User: A tryptophan sits on a helix in the binding site of this bacterial Barstar superfamily protein, the target for an antibody Fv.

Target: MAQVTFDTASVRDWQSFHDVSMRTFGFPNFYGRNMNAWIDCLTYLDEGDGMSSFILGPDELLHIHVPDFAIFAARLPDVSSAFLDCVAFANQRYVEREGTSRLSLVLQ

Starting Fv: VH: QVQLVQSGAEVKKPGASVKVSCKASGYTFTRYYMNWVRQAPGQGLEWMGDIDPKRGTTQYDKKFQGRVTMTRDTSISTAYMELSRLRSDDTAVYYCARVPRGQRGNPDMGVWGQGTTVTVSS VL: DIQMTQSPSFLSASVGDRVTITCRASQGIYNDLAWYQQKPEKAPKRLIYAASNLESGVPSRFSGSGSGTEFTLTISSLQPEDFATYYCQQDLFPPWTFGQGTKLEIK

Folding the sequences together gives this model.
């Protein structure tokens, strides 16, 4: 079962958000460090395209644990909103392409 | 040397179709999205759509949905944009421009073709 | 769709002036904004990406700032070669919309 923990305690601003994202998902060193790039890197987890650490099997989900989400959202409302929105956008691309989501958020 | 070289100018009548080519060189064609942007005379830039050359998948601005088709031939590193049912207000310069996968904020974004003038007149 | 509104649409200024062009997004776009320069009969050239990062080879008199919905391109000391039209573009969600442009003329 594919799962990761997004270390919200280490996120202080946009720069550290992208640092934590790269560490968590294994984005490449040429990662563009914007939300379009973030979505792009997470939209092909099933293909092993080198944009993440994952090659998801058929029907496999990536479970993303997000500790202390309420505190994270209160502290960084712009960043936390971007996180939720862009997971949803990546999942919409999966639904359009193959009929099902691939990212599962576990807000804690 | 990275280059995007587009096909030559076209004159078309209303109701016709046009197909513009964009030949890429100096880089791995399948690593970059290919965008199409147009500019009517005296007007601003208008994004039309893009294609993922590795997968062949496309997305289009809804304004062009149903009239535009973007394709590619990876064996010759060439992208194509075809616009059908042309109207006089489709008169514009049409550009291709590449965008790296996962790198929209990277310095090597912004390579554009030279543009292709399409004139639609009766 | 995300609309991008630039102001002013037209600007006339003298060499050495500090000029400012603004861009407003119809919804938050984080820092997913680029600035382009286009000279007559040429393809656009990207100057700034991710709101504030200068492209390689772009003179340091150009700078970008802003996040969310409000963004600014500044030329600190205008030069004769800066005569051009300037566009912002959001690149967060498709369609990757451009602002309507700001035509800058040098007196």
């Amino acid at each position: 079962m594919a799962q990761v923990t997004f270390d919200t305690a280490s996120v202080r601003d946009w720069q550290s958000f992208h640092d934590v994202s790269m560490r968590t998902f294994g984005f490449p060193n040429f990662y563009g460090r914007n939300m379009n790039a973030w979505i792009d890197c997470l939209t092909y987890l099933d293909e092993g395209d080198g944009m993440s650490s994952f090659i998801l099997g058929p029907d496999e989900l990536l479970h993303i644990h997000v500790p202390d989400f309420a505190i994270f959202a209160a502290r960084l409302p712009d960043v936390s909103s971007a996180f939720l929105d862009c997971v949803a956008f990546a999942n919409q691309r999966y639904v359009e392409r193959e009929g099902t989501s691939r990212l599962s958020l576990v807000l804690q | 040397q990275v280059q995007l070289v587009q096909s030559g100018a076209e004159v078309k009548k209303p109701g016709a179709s046009v197909k513009v080519s964009c030949k890429a060189s100096g880089y791995t064609f399948t690593r970059y999205y290919m965008n199409w942007v147009r500019q009517a005379p005296g007007q601003g830039l208008e994004w039309m759509g893009d294609i993922d050359p590795k997968r062949g998948t496309t997305q289009y601005d809804k304004k062009f949905q149903g009239r535009v088709t973007m394709t590619r031939d990876t064996s010759i590193s060439t992208a194509y944009m075809e616009l059908s049912r042309l109207r006089s207000d489709d008169t514009a310069v049409y550009y291709c421009a590449r965008v790296p996968r996962g790198q929209r904020g990277n310095p090597d974004m912004g390579v554009w073709g030279q543009g292709t003038t399409v004139t639609v007149s009766s | 769709d995300i609309q991008m509104t630039q102001s002013p649409s037209f600007l006339s200024a003298s060499v050495g002036d500090r000029v400012t062009i603004t861009c407003r997004a119809s919804q938050g776009i984080y820092n997913d904004l680029a600035w382009y320069q286009q000279k007559p009969e040429k393809a656009p050239k990207r100057l700034i990406y991710a709101a504030s990062n200068l492209e390689s080879g772009v003179p340091s008199r150009f700078s970008g700032s802003g996040s969310g919905t409000e963004f600014t391109l500044t030329i600190s000391s205008l030069q004769p070669e800066d005569f051009a039209t300037y566009y912002c573009q959001q690149d967060l969600f498709p369609p990757w919309t451009f602002g309507q442009g700001t035509k800058l003329e040098i007196k």

Model: Every structure and binding effect here comes from computation, not measurement. Binder residues carry HC or LC for heavy or light chain, and unprefixed residues are the target's. Numbering runs sequentially along each chain.

User: LC Leu92, in CDR-L3, rests against Met35 and hydrogen-bonds to Asn36 through its backbone. Is LC L92E an improvement over the starting parent sequence?

Model: No, it's a predicted step backward. Glutamate only grazes Met35, Asn36 and Cys86, probably because a charge suits this largely nonpolar patch poorly.

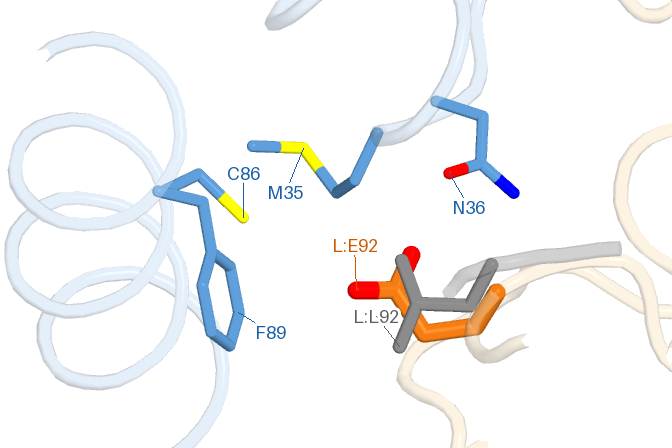
LC L92E, with the old side chain gray, the new one orange, and target Met35, Asn36, Cys86 and Phe89 blue. Here and below, any dashes link polar atoms that lie close in one sampled model; the text counts only contacts that most of the models share.

User: HC Arg101, in CDR-H3, forms a salt bridge with Asp49. LC Asp32, in CDR-L1, contacts Asn34 and hydrogen-bonds to the backbone of Met35 and Asn36. Does HC R101P with LC D32E weaken or strengthen association?

Model: Neither, as modelled, so the parent sequence stays. Proline meets Asn36, while glutamate keeps the Met35 backbone bond but not the one to Asn36. Retaining a carboxylate may make this tolerable.

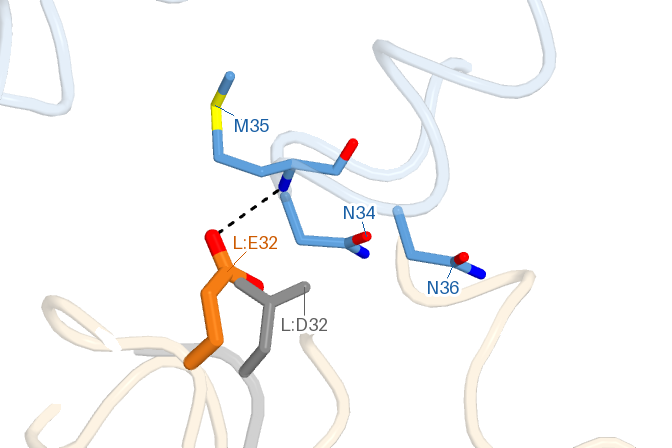
LC D32E beside Asn34, Met35 and Asn36.

User: HC Gly102 uses its backbone to bond with Gly32 and Asp40. Claim: HC G102Y with LC D32H binds about as well as the parent sequence. True or false?

Model: False; predicted binding is far worse. No reliable pose emerges. Crowding at the glycine or loss of the carboxylate could be responsible.

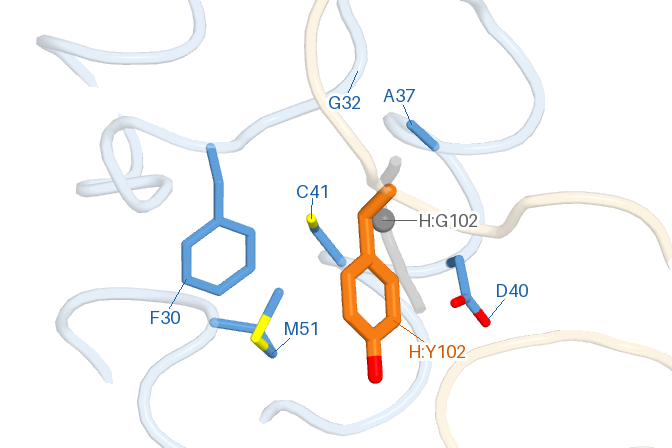
HC G102Y near Gly32, Ala37 and Asp40.

User: HC G102R with LC L92Y replaces that same glycine and the leucine against Met35. Should this candidate keep, gain or lose binding?

Model: It is expected to lose a great deal. Its placement is uncertain; both residues grow, so either might obstruct a close fit.

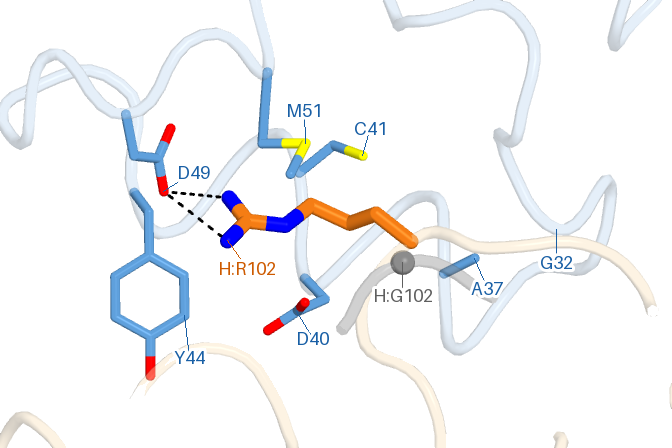
HC G102R near Gly32, Asp40 and Asp49.

User: LC L92G removes the side chain lying on Met35. Is that an improvement?

Model: No, computed binding falls. There is no dependable structure, but glycine plausibly gives up nonpolar contact and loosens the loop.

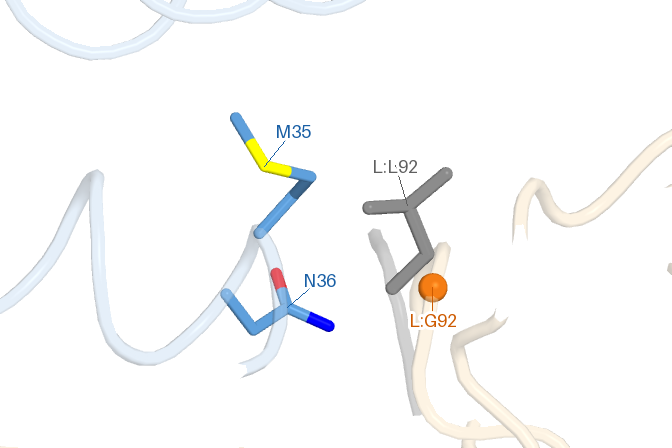
LC L92G beside Met35 and Asn36.

User: Does LC D32Y alone, replacing the carboxylate that holds the Met35 and Asn36 backbone, weaken or strengthen association?

Model: It weakens it greatly in the prediction, leaving the pose unresolved. A bulky ring probably cannot mimic a compact acceptor of backbone hydrogen bonds.

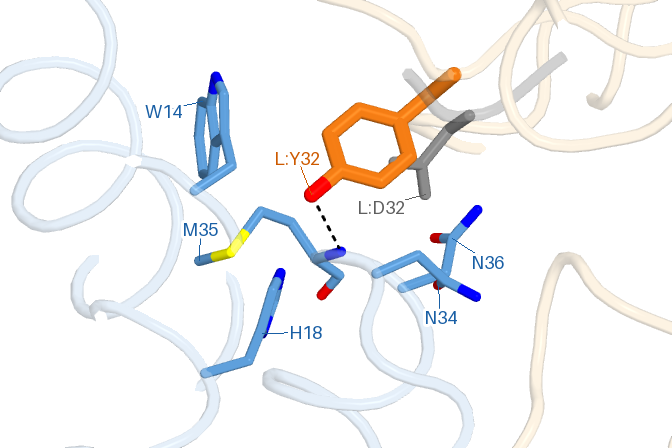
LC D32Y near Trp14, Asn34, Met35 and Asn36.

User: Claim: LC L92H, at the leucine touching Met35 and Asn36, leaves binding about equal. True or false?

Model: False; it is predicted to bind worse. Histidine reaches Trp14 and Met35, but the Fv shifts. Although HC gains polar contacts, LC Tyr30 loses Met35, Ala82 and Asp85, suggesting that leucine helps seat this tyrosine.

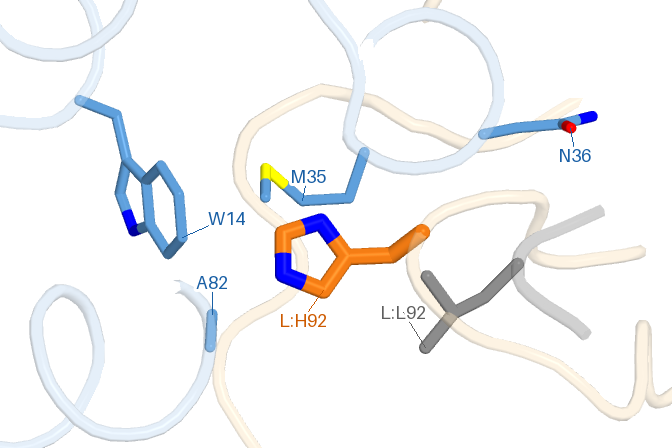
LC L92H among Trp14, Met35, Asn36 and Ala82.

User: HC Asn106 brushes Phe30, and LC Phe93 leans on Phe89. Does HC N106Y with LC F93M keep, gain or lose binding?

Model: It is expected to keep it, and is not carried forward. Tyrosine settles against Phe30 and methionine still covers Phe89, so that contact may not require an aromatic partner.

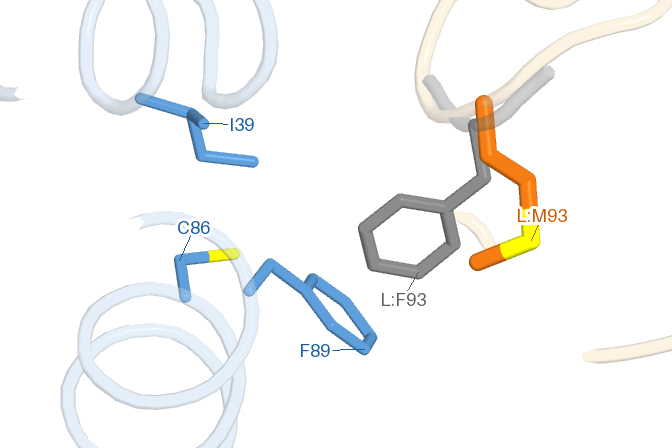
LC F93M near Ile39, Cys86 and Phe89.

User: HC Arg55, in CDR-H2, lies on Tyr44 and pairs with Glu47. LC Tyr30 contacts Trp14, Met35 and Ala82 and hydrogen-bonds to Asp85. Is HC R55L with LC Y30N an improvement?

Model: No, it's a large predicted step backward, with no trustworthy pose. A positive charge and an aromatic surface disappear together, so their costs cannot be separated.

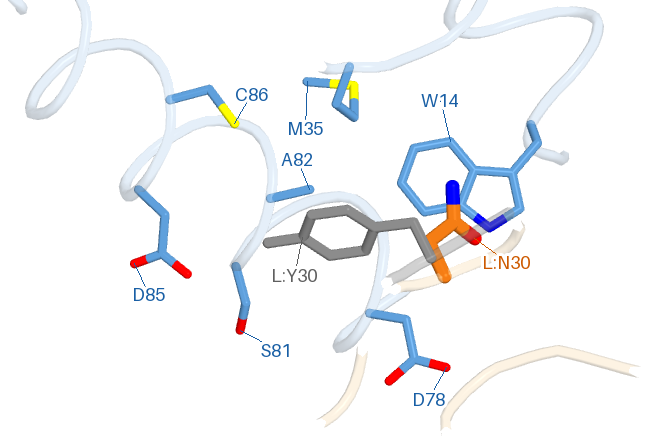
LC Y30N laid onto the earlier pose, near Trp14, Met35, Ala82 and Asp85.

User: LC Asn31, in CDR-L1, hardly reaches Arg33 and Asn34, while LC Phe93 contacts Phe89. Does LC N31H with LC F93Y weaken or strengthen association?

Model: It strengthens it greatly, as computed, and becomes the parent sequence. Histidine lies against Trp14 and Asn34 and hydrogen-bonds to His18, while tyrosine retains Phe89. A ring that both packs and bonds makes histidine the likelier contributor, though neither substitution is isolated.

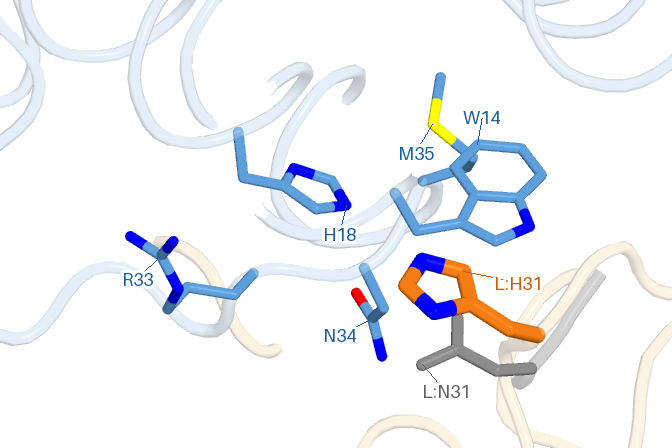
LC N31H near Trp14, His18 and Asn34.

User: HC Gln103 bonds to the Phe30 backbone and touches Gly32; LC Tyr93 sits on Phe89. Claim: HC Q103L with LC Y93F binds about as well as the parent sequence. True or false?

Model: False; predicted binding is better, and both substitutions carry forward. Leucine finds Met51, plausibly a favorable nonpolar pairing. The restored phenylalanine still meets Phe89, so the hydroxyl appears dispensable.

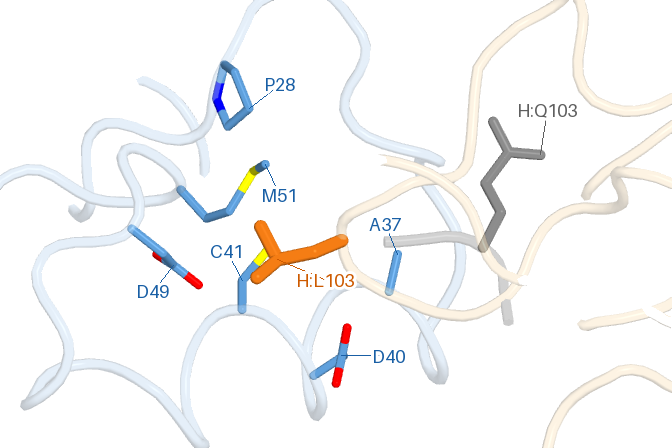
HC Q103L near Asp40, Asp49 and Met51, with the old binder laid onto the new pose.

User: HC Arg101 now only skims Asn36 and Asp40. Should HC R101T keep, gain or lose binding?

Model: It is expected to gain, making this the parent sequence. Threonine merely grazes Asn36, so its contacts don't explain the gain. Shedding a long, underused side chain may help CDR-H3 settle.

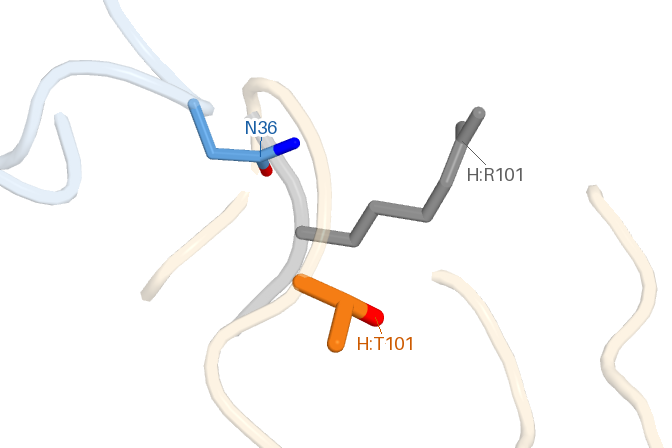
HC R101T beside Asn36.

User: HC Leu103 now lies against Asp40 and Tyr44, with a backbone bond to Asp40, and LC His31 engages Trp14 and His18. Is HC L103Q with LC H31N an improvement?

Model: No, modelled binding drops sharply. Glutamine scarcely reaches Asp40. Asparagine touches Trp14 and Asn34 and bonds to the Arg33 backbone, but misses His18. This supports the leucine and histidine as a pair without apportioning credit.

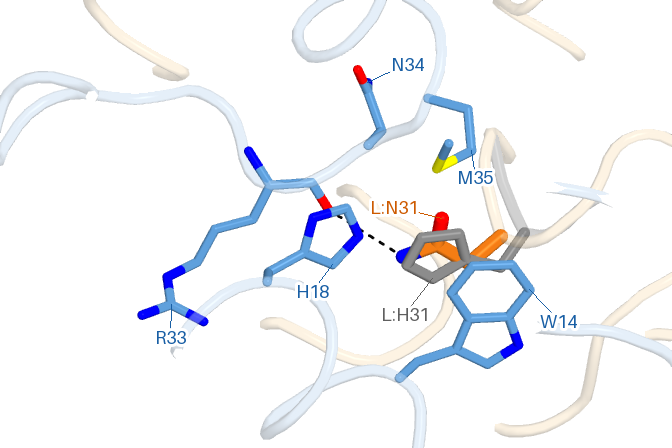
LC H31N near Trp14, His18, Arg33 and Asn34.

User: LC Ala50, in CDR-L2, makes glancing contact with Arg33. Does LC A50D weaken or strengthen association?

Model: It weakens predicted association severely. Aspartate gains a hydrogen bond to Asn34, so the contacts don't account for the loss. Partly burying a charge may cost more than that bond returns.

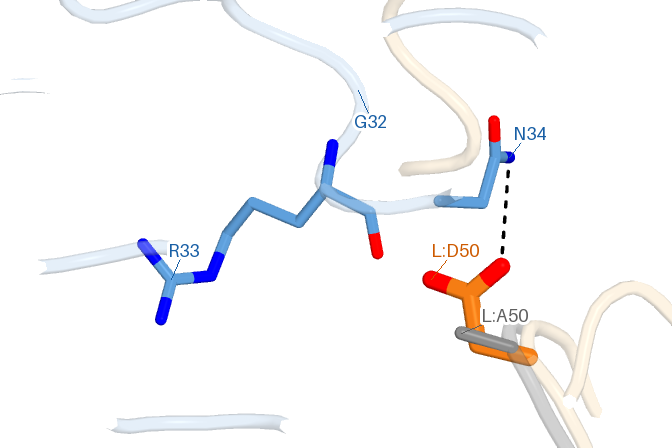
LC A50D beside Gly32, Arg33 and Asn34.

User: HC Tyr33, in CDR-H1, hydrogen-bonds to Asp40 in the starting Fv but now just brushes it. Claim: HC Y33H leaves binding about equal. True or false?

Model: True, about equal by prediction, and the parent sequence stays. Histidine makes no persistent contact, suggesting that this position now contributes little.

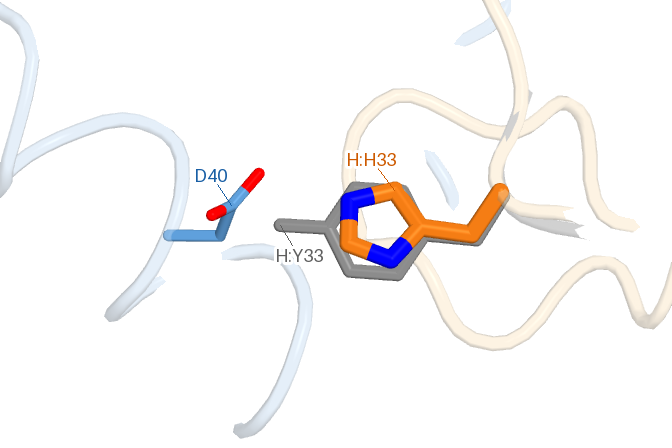
HC Y33H near Asp40.

User: HC Arg104 grazes Asp49. LC Tyr30 now contacts Trp14, Met35, Ala82, Asp85, Cys86 and Phe89, still bonding to Asp85. Does HC R104K with LC Y30L keep, gain or lose binding?

Model: It is expected to lose heavily, and cannot be placed reliably. Losing the tyrosine's ring and hydroxyl seems the likelier cause, since lysine preserves the charge at a marginal contact, but the candidate changes both.

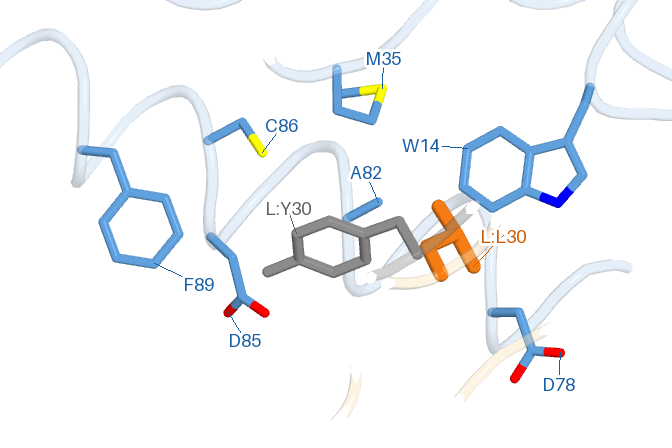
LC Y30L laid onto the earlier pose, among Trp14, Met35, Asp85 and Phe89.

User: HC Arg55 now pairs with both Glu47 and Asp49 while resting on Tyr44, and LC Asp32 still holds the Met35 and Asn36 backbone. Is HC R55I with LC D32H an improvement?

Model: No, it's a major computed setback, without a credible pose. Isoleucine cannot form salt bridges and histidine lacks the carboxylate; either loss could matter.

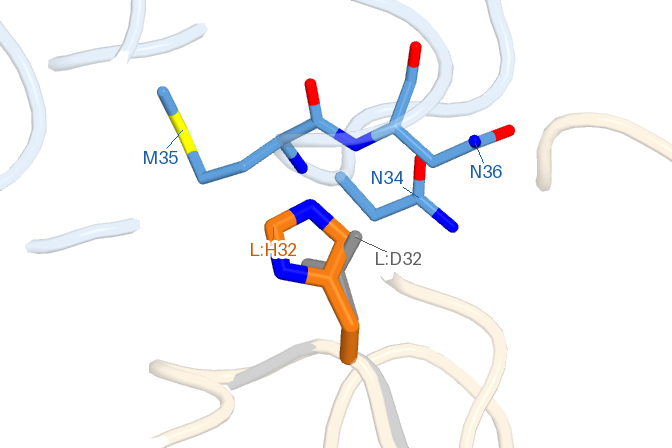
LC D32H laid onto the earlier pose, beside Asn34, Met35 and Asn36.

User: Besides those backbone bonds, LC Asp32 nestles against Asn34 and Met35. Does LC D32S weaken or strengthen association?

Model: It weakens it greatly, as modelled. Serine keeps only faint contact with Met35, and the bonds vanish. Since both small serine and large tyrosine fare badly, the requirement is probably a carboxylate that reaches the backbone.

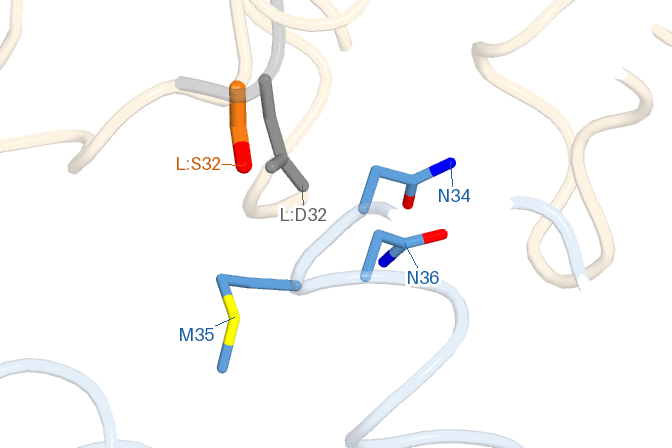
LC D32S beside Asn34, Met35 and Asn36.

User: Which candidate is best overall?

Model: The one carrying HC R101T, HC Q103L and LC N31H. It is predicted to bind far better than the start, with a confidently modelled interface.

Final Fv: VH: QVQLVQSGAEVKKPGASVKVSCKASGYTFTRYYMNWVRQAPGQGLEWMGDIDPKRGTTQYDKKFQGRVTMTRDTSISTAYMELSRLRSDDTAVYYCARVPTGLRGNPDMGVWGQGTTVTVSS VL: DIQMTQSPSFLSASVGDRVTITCRASQGIYHDLAWYQQKPEKAPKRLIYAASNLESGVPSRFSGSGSGTEFTLTISSLQPEDFATYYCQQDLFPPWTFGQGTKLEIK

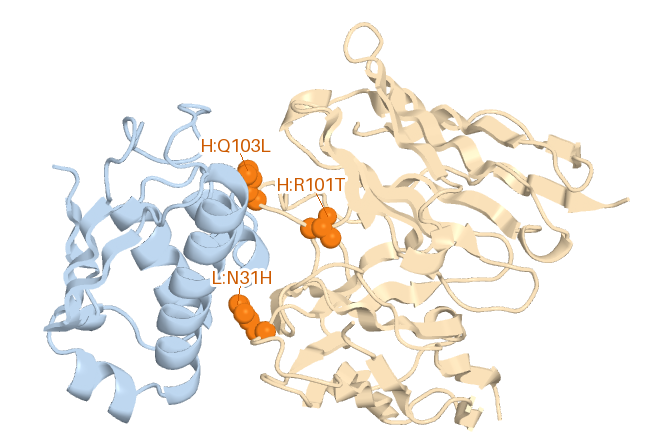
The final complex, target pale blue and binder pale orange, with side chains that differ from the start as orange spheres.

User: What does this target want from a binder?

Model: The predictions favor a carboxylate at LC position 32 for the Met35 and Asn36 backbone, and nonpolar LC Leu92 against Met35. On evidence from paired substitutions, they also favor LC Tyr30 spanning the patch from Trp14 to Asp85, LC His31 against Trp14 and His18, HC Leu103 by Asp40 and Tyr44, and positive HC Arg55 facing Glu47 and Asp49. Threonine outperforms arginine at HC position 101, while LC position 93 appears to accept an aromatic residue or methionine against Phe89.

They disfavor aspartate at LC position 50, glutamate, histidine or glycine at LC position 92, and probably bulk in place of HC Gly102.